Interviewer: What surface does this nanobody cover?

Designer: A patch of bacterial 5-carboxymethyl-2-hydroxymuconate isomerase made of two helices, a strand and nearby loops. Structures and binding effects here all come from computation, not experiment.

Interviewer: The target sequence is: MPHIVIEGPVSVEKFYQHFEVISRRQDDTIFKVKDVFINQEKDRVLLESIVVEDRILHVFYMVLTQQEMERVTVRLDPLTSPEKTAGVKRLIALIGHKLKSQHPDCRYSAHNLAGYLLP

The starting binder, numbered sequentially along its chain, is: EVQLVESGGGQVETGGSLRLSCQASGSLFRFIQLAWFRQRPGKEREFVATIFKKNNETTYGSSVKGRFTISRDNAKSTVYLQMNSLKPEDTAVYYCYADGATDDSWGQGTQVTVSS

A model of the two together, with the target as the first chain:
């Protein structure tokens, strides 16, 4: 299952507070995050996600989990999990990039997305 | 695509100050965040400071907190980095970064050199 772990002073609540709809097109692939939801404990964020790739529509949720003050995971929701295509992996990597670019002193500490990660 | 052009770099002595500017070709309101990154000699590009559209919330890297201030002037479509109490380890190419819903953009970079 594709995933990213970010360590450092990173916060799913902060990501939620600053979230705006994502709509990007690269080559023949469309990437969207239409909406964002946070739980009552503010330690889990759901991203309503769409990837259109090779004329196939993938609709799914990504889950951002605050595991500790200095650790966040980005994963696919297992109940809506799509085919793990290149486009789906690229969207997961984009979310990891946004988390890392919005928070100081963070690093990717674990992942299985070699070749997809963004700086 | 938005274009970002940095200016204000140069050489300064330890303890000195510089103010970097980043001029955007369009409105800053289209971006979720505006940020400064830097690349020190032999190092990877690293986070320096960010300012979010929402409430102008700011965050700083631990090595610059208390010395650097990010700000913006929406009327001039300009982002600033005020750098005070500069140290030789602040020597780097500084890059402006803007991220939004449809794209992100990097500036060309401006060199800052802090001499002993």
């Amino acid at each position: 299952m594709p995933h990213i772990v970010i360590e450092g002073p990173v916060s799913v609540e902060k990501f939620y507070q600053h979230f705006e709809v994502i709509s990007r097109r690269q080559d023949d692939t469309i990437f969207k995050v239409k909406d964002v939801f946070i739980n009552q404990e503010k330690d889990r964020v759901l991203l309503e996600s769409i990837v259109v790739e090779d004329r196939i529509l993938h609709v799914f949720y990504m889950v951002l989990t605050q595991q500790e003050m200095e650790r966040v995971t980005v994963r696919l929701d297992p109940l809506t999990s799509p085919e793990k295509t290149a486009g789906v992996k690229r969207l997961i990597a984009l979310i990891g990039h946004k988390l890392k670019s919005q928070h100081p002193d963070c690093r990717y500490s674990a992942h299985n997305l070699a070749g997809y990660l963004l700086p | 695509e938005v274009q970002l052009v940095e200016s204000g770099g140069g050489q300064v002595e330890t303890g000195g100050s510089l103010r970097l500017s980043c001029q955007a070709s369009g409105s800053l309101f289209r971006f979720i965040q505006l940020a400064w990154f830097r690349q020190r000699p032999g190092k990877e590009r690293e986070f320096v400071a960010t300012i979010f559209k929402k409430n102008n919330e700011t965050t700083y890297g631990s090595s610059v907190k208390g010395r650097f201030t990010i700000s913006r002037d929406n009327a001039k479509s300009t982002v600033y980095l005020q750098m005070n109490s500069l140290k030789p380890e602040d020597t780097a190419v500084y890059y402006c970064y803007a991220d939004g819903a449809t794209d992100d953009s990097w500036g060309q970079g401006t060199q800052v050199t802090v001499s002993s």

What does p.Ile32Met do in CDR1?

Designer: Predicted affinity is much lower. Isoleucine rests against target His18 and Glu20, whereas the mutant has no reliable pose. A longer, unbranched side chain may fit poorly here.

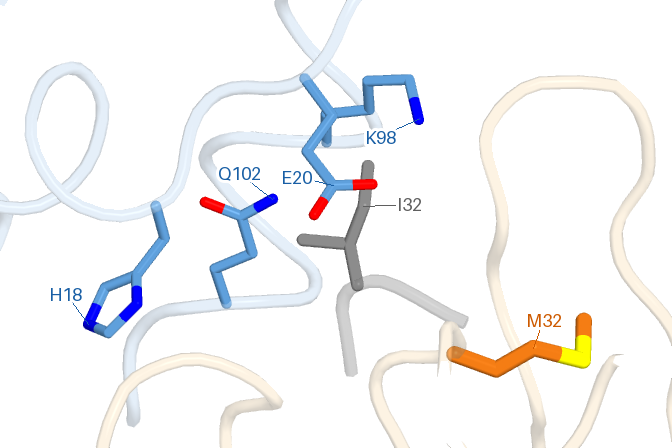
p.Ile32Met, overlaid on the earlier pose, with the old side chain gray, the new one orange, and target His18, Glu20, Lys98 and Gln102 blue. In every panel, a dashed line is a polar contact in that particular model; the text counts only contacts that most of the models share.

Interviewer: And p.Asp104Phe in CDR3?

Designer: It is more likely to bind, by the model, and becomes the best design so far. Aspartate only grazes target Arg24 and His97; phenylalanine lies against target Leu94, His97 and Leu118. That hydrophobic contact seems to outweigh CDR3's lost bonds to target Ser23 and Arg24.

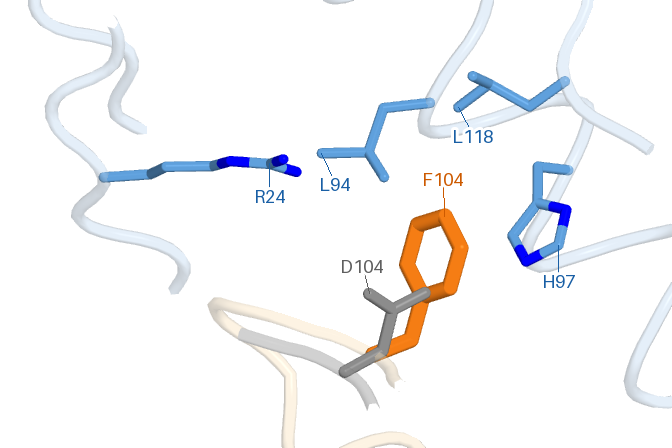
p.Asp104Phe with target Arg24, Leu94, His97 and Leu118.

Interviewer: With that retained, what about p.Phe52Leu in CDR2?

Designer: Predicted affinity falls sharply. The ring spans target Lys14, His18 and Gln102, but leucine keeps only His18, probably because it lacks that broad, flat face. CDR3's contacts shift too.

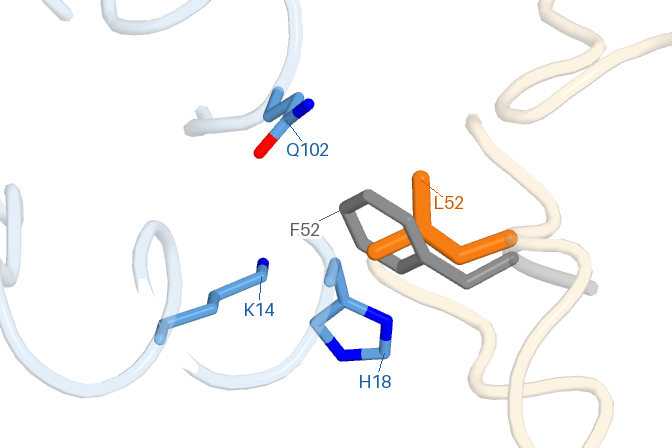
p.Phe52Leu beside target Lys14, His18 and Gln102.

Interviewer: How does p.Phe52Asn compare?

Designer: This mutant is far less likely to bind, by the model, and its placement is uncertain. A small polar amide presumably cannot replace the ring's packing.

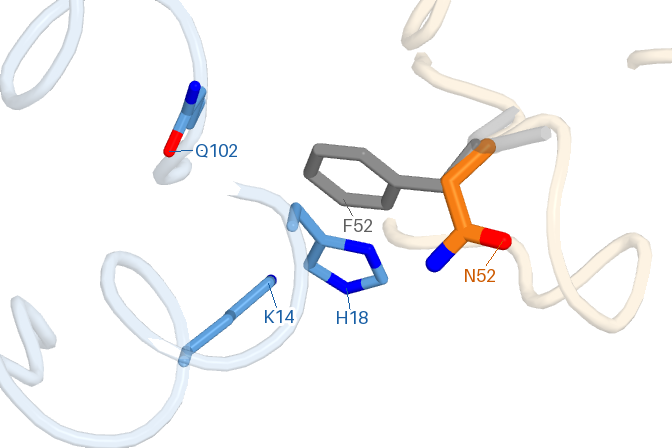
p.Phe52Asn, overlaid on the earlier pose, near target Lys14, His18 and Gln102.

Interviewer: What about p.Asp99Glu in CDR3?

Designer: Predicted affinity is much lower. Aspartate forms a salt bridge with target Lys98; with glutamate, no dependable pose emerges. The charge is unchanged, so the extra length may be the problem.

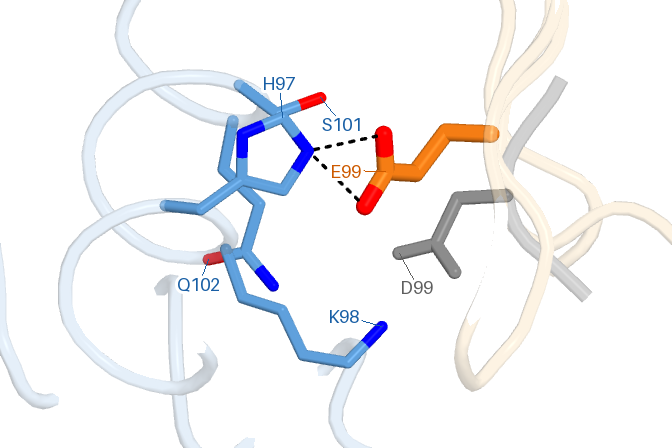
p.Asp99Glu with target His97, Lys98, Ser101 and Gln102.

Interviewer: And p.Tyr97Arg, in the same loop?

Designer: By the model, binding becomes far less likely. Tyrosine hydrogen-bonds to target His97 and lies against it and target Ser101. The arginine mutant cannot be placed reliably, perhaps because a flexible, charged chain substitutes poorly for a ring.

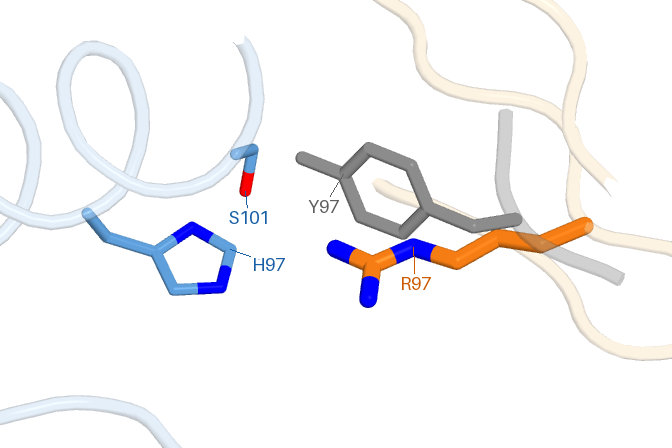
p.Tyr97Arg beside target His97 and Ser101.

Interviewer: What happens with p.Lys54Ile + p.Ala101Tyr?

Designer: Predicted affinity drops steeply, with no trustworthy pose. In CDR2, lysine bonds to the backbone of target Gln17 and touches His18. In CDR3, alanine touches target Glu20 and bonds through its backbone to Lys98. Losing lysine's amine or crowding alanine's spot could each be responsible.

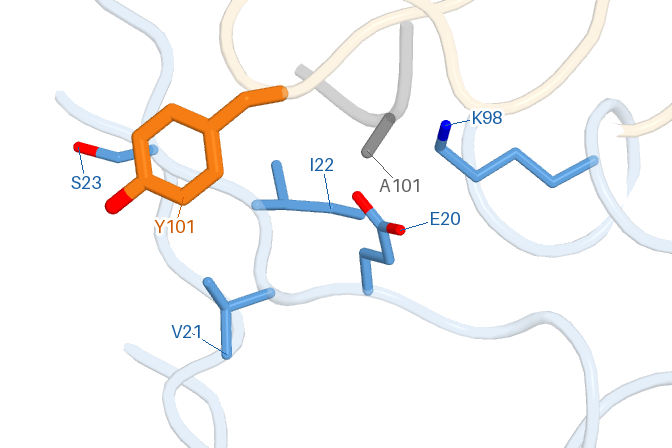
p.Ala101Tyr with target Glu20, Val21, Ile22, Ser23 and Lys98.

Interviewer: And p.Tyr97Ser?

Designer: It is much less likely to bind, by the model, and has no settled pose. Serine keeps a hydroxyl but probably lacks tyrosine's reach to target His97 and its packing surface.

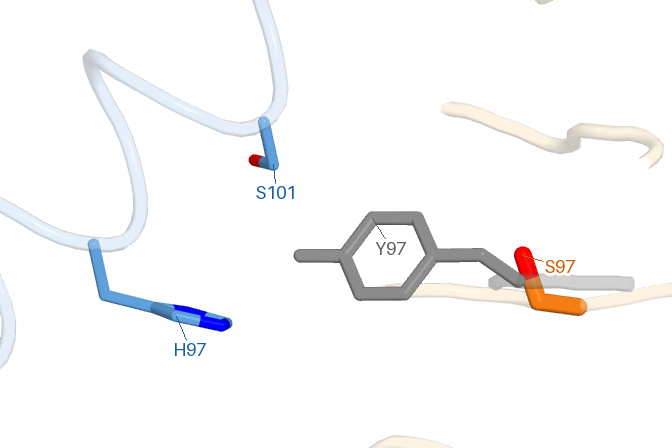
p.Tyr97Ser near target His97 and Ser101.

Interviewer: What does p.Thr102Lys do in CDR3?

Designer: Predicted affinity is about the same, so the edit is not kept. Threonine bonds to the backbone of target Ser23 and touches Ser23 and Arg24; lysine just brushes them. Binder Ala101 trades its contacts with target Glu20 and Lys98 for a backbone bond to Ser23, which may compensate.

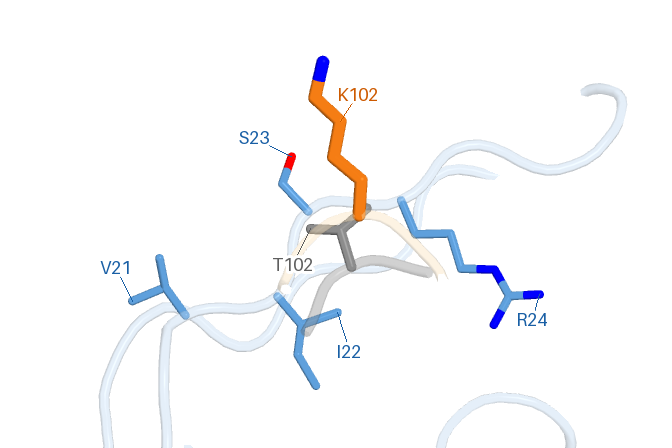
p.Thr102Lys with target Val21, Ile22, Ser23 and Arg24.

Interviewer: And p.Phe52Gly?

Designer: Predicted affinity is far lower, and the pose is unresolved. Glycine leaves no side chain to fill the space between target Lys14, His18 and Gln102.

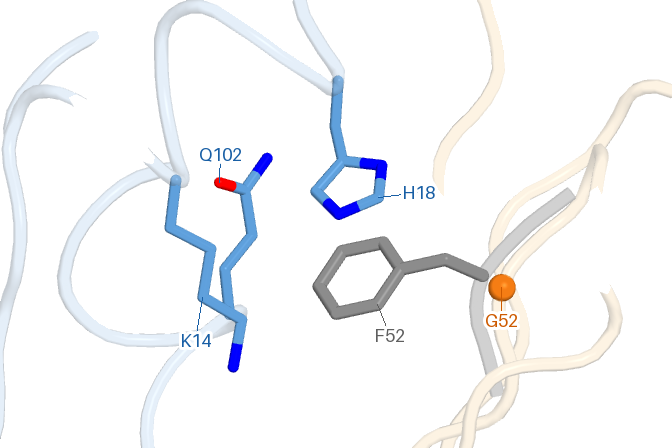
p.Phe52Gly, overlaid on the earlier pose, near target Lys14, His18 and Gln102.

Interviewer: How about p.Phe52His + p.Phe104Tyr?

Designer: The pair is much less likely to bind, by the model, with no credible pose. Both edits make a packing ring more polar, one by target His18, the other by target Leu94 and Leu118. Their effects cannot be separated.

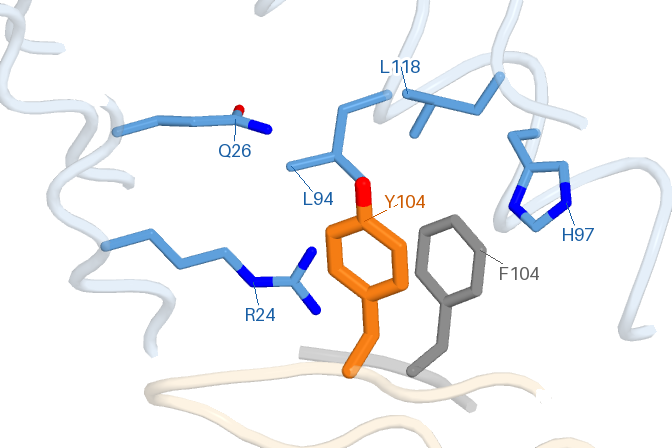
p.Phe104Tyr with target Arg24, Gln26, Leu94, His97 and Leu118.

Interviewer: And p.Phe52Tyr + p.Lys53Gln?

Designer: Predicted affinity is much lower, and the binder's position is uncertain. Tyrosine adds a hydroxyl to the ring, while glutamine removes the charge that pairs with target Glu20. Either could hurt.

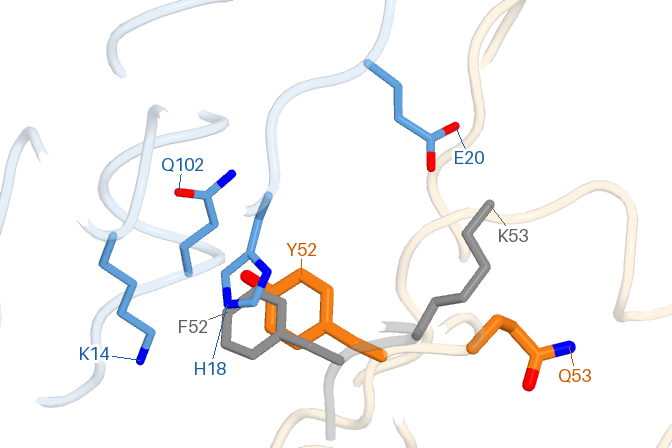
p.Phe52Tyr + p.Lys53Gln beside target Lys14, His18, Glu20 and Gln102.

Interviewer: What about p.Thr50Asp + p.Ala101Ser?

Designer: Predicted affinity is higher, making this the best design so far. Binder position 50, in CDR2, hardly meets the target either way, skimming Gln102 before and Ser101 as well afterward. At binder position 101, alanine's contacts with target Glu20 and Lys98 give way to a backbone-to-backbone bond with Ser23. That may anchor the loop, but neither edit can be credited alone.

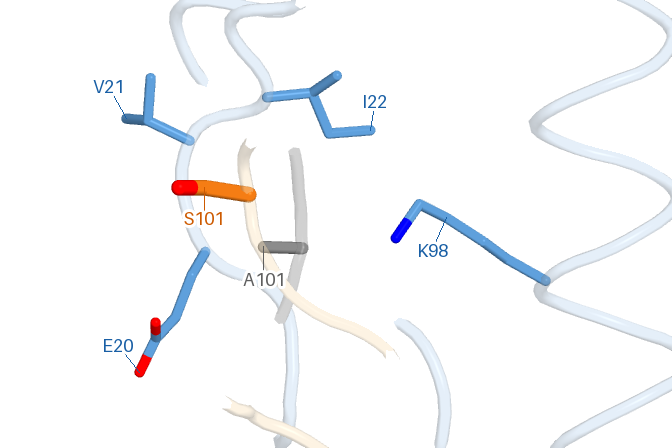
p.Ala101Ser with target Glu20, Val21, Ile22 and Lys98.

Interviewer: Carrying both forward, what does p.Phe104Thr do?

Designer: The mutant is more likely to bind, by the model, and takes over as the best design so far. Threonine gives up the packing on target Leu94, His97 and Leu118 and hydrogen-bonds to target Arg24. Binder Asp99 regains its salt bridge to that arginine, and the backbones of binder Gly100 and Asp103 bond to it too. This network apparently outweighs the ring's packing. The original aspartate made neither that packing nor a bond of its own to Arg24.

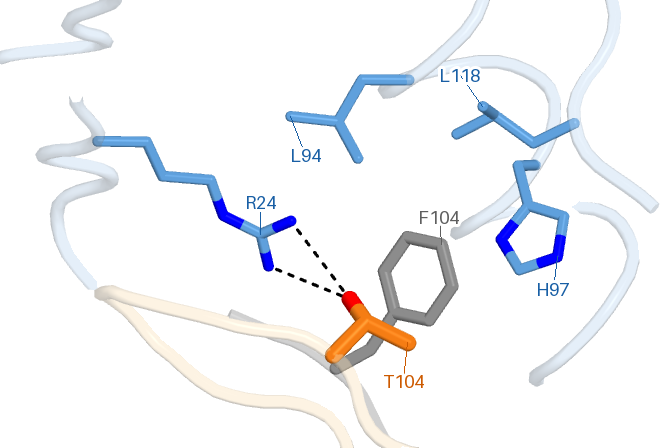
p.Phe104Thr with target Arg24, Leu94, His97 and Leu118.

Interviewer: From there, p.Lys54Gly?

Designer: Predicted affinity is lower. Lysine's hydrogen bond to the backbone of target Gln17 disappears, and glycine makes no lasting contact. A new contact between binder Ser101 and target Glu20 seems insufficient to compensate.

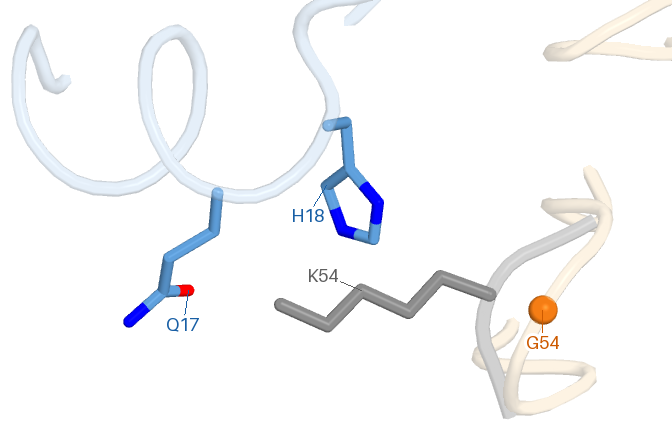
p.Lys54Gly beside target Gln17 and His18.

Interviewer: And p.Thr59Ser + p.Ser101Tyr?

Designer: By the model, binding is far less likely, and no reliable pose remains. In CDR2, threonine bonds to target Lys14 and touches target Pro104; serine lacks its methyl group. Binder Ser101 bonds to the backbones of target Val21 and Ser23, where tyrosine may be too bulky. Both mutants with that tyrosine fare poorly, but each carries another edit.

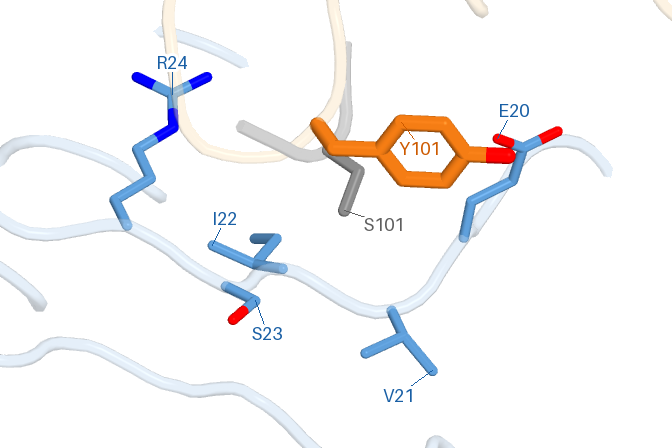
p.Ser101Tyr, overlaid on the earlier pose, near target Glu20, Val21, Ile22, Ser23 and Arg24.

Interviewer: Which design is best overall?

Designer: The one differing from the start by p.Thr50Asp + p.Ala101Ser + p.Asp104Thr. Its predicted affinity is much higher, and its modelled interface is confident.

Its sequence is: EVQLVESGGGQVETGGSLRLSCQASGSLFRFIQLAWFRQRPGKEREFVADIFKKNNETTYGSSVKGRFTISRDNAKSTVYLQMNSLKPEDTAVYYCYADGSTDTSWGQGTQVTVSS

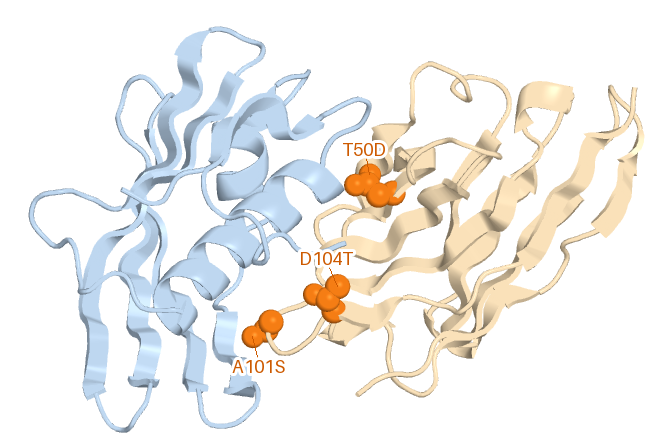
The whole final complex, target pale blue and binder pale orange, with side chains that differ from the start as orange spheres.

Interviewer: What does this target want from a binder?

Designer: The predictions favor phenylalanine at binder position 52, spanning target Lys14, His18 and Gln102, with branched Ile32 by target Glu20 and aromatic Tyr97 against target His97. They favor short, acidic Asp99 between target Arg24 and Lys98, small, polar Thr104 bonding to that arginine, and Lys54 reaching the backbone of target Gln17.

Binder Ser101 along the target strand and Asp50 are supported only as a pair. Binder Lys53 and Thr59 make polar contacts but are never changed alone. The framework's Phe37 and Phe47 cover target Ser101, though no edit tests them. Binder position 102 tolerates lysine.

The predictions argue against losing the rings at binder positions 52 and 97, lengthening 32 or 99, removing the side chain at 54 and, more tentatively, putting a bulky ring at 101.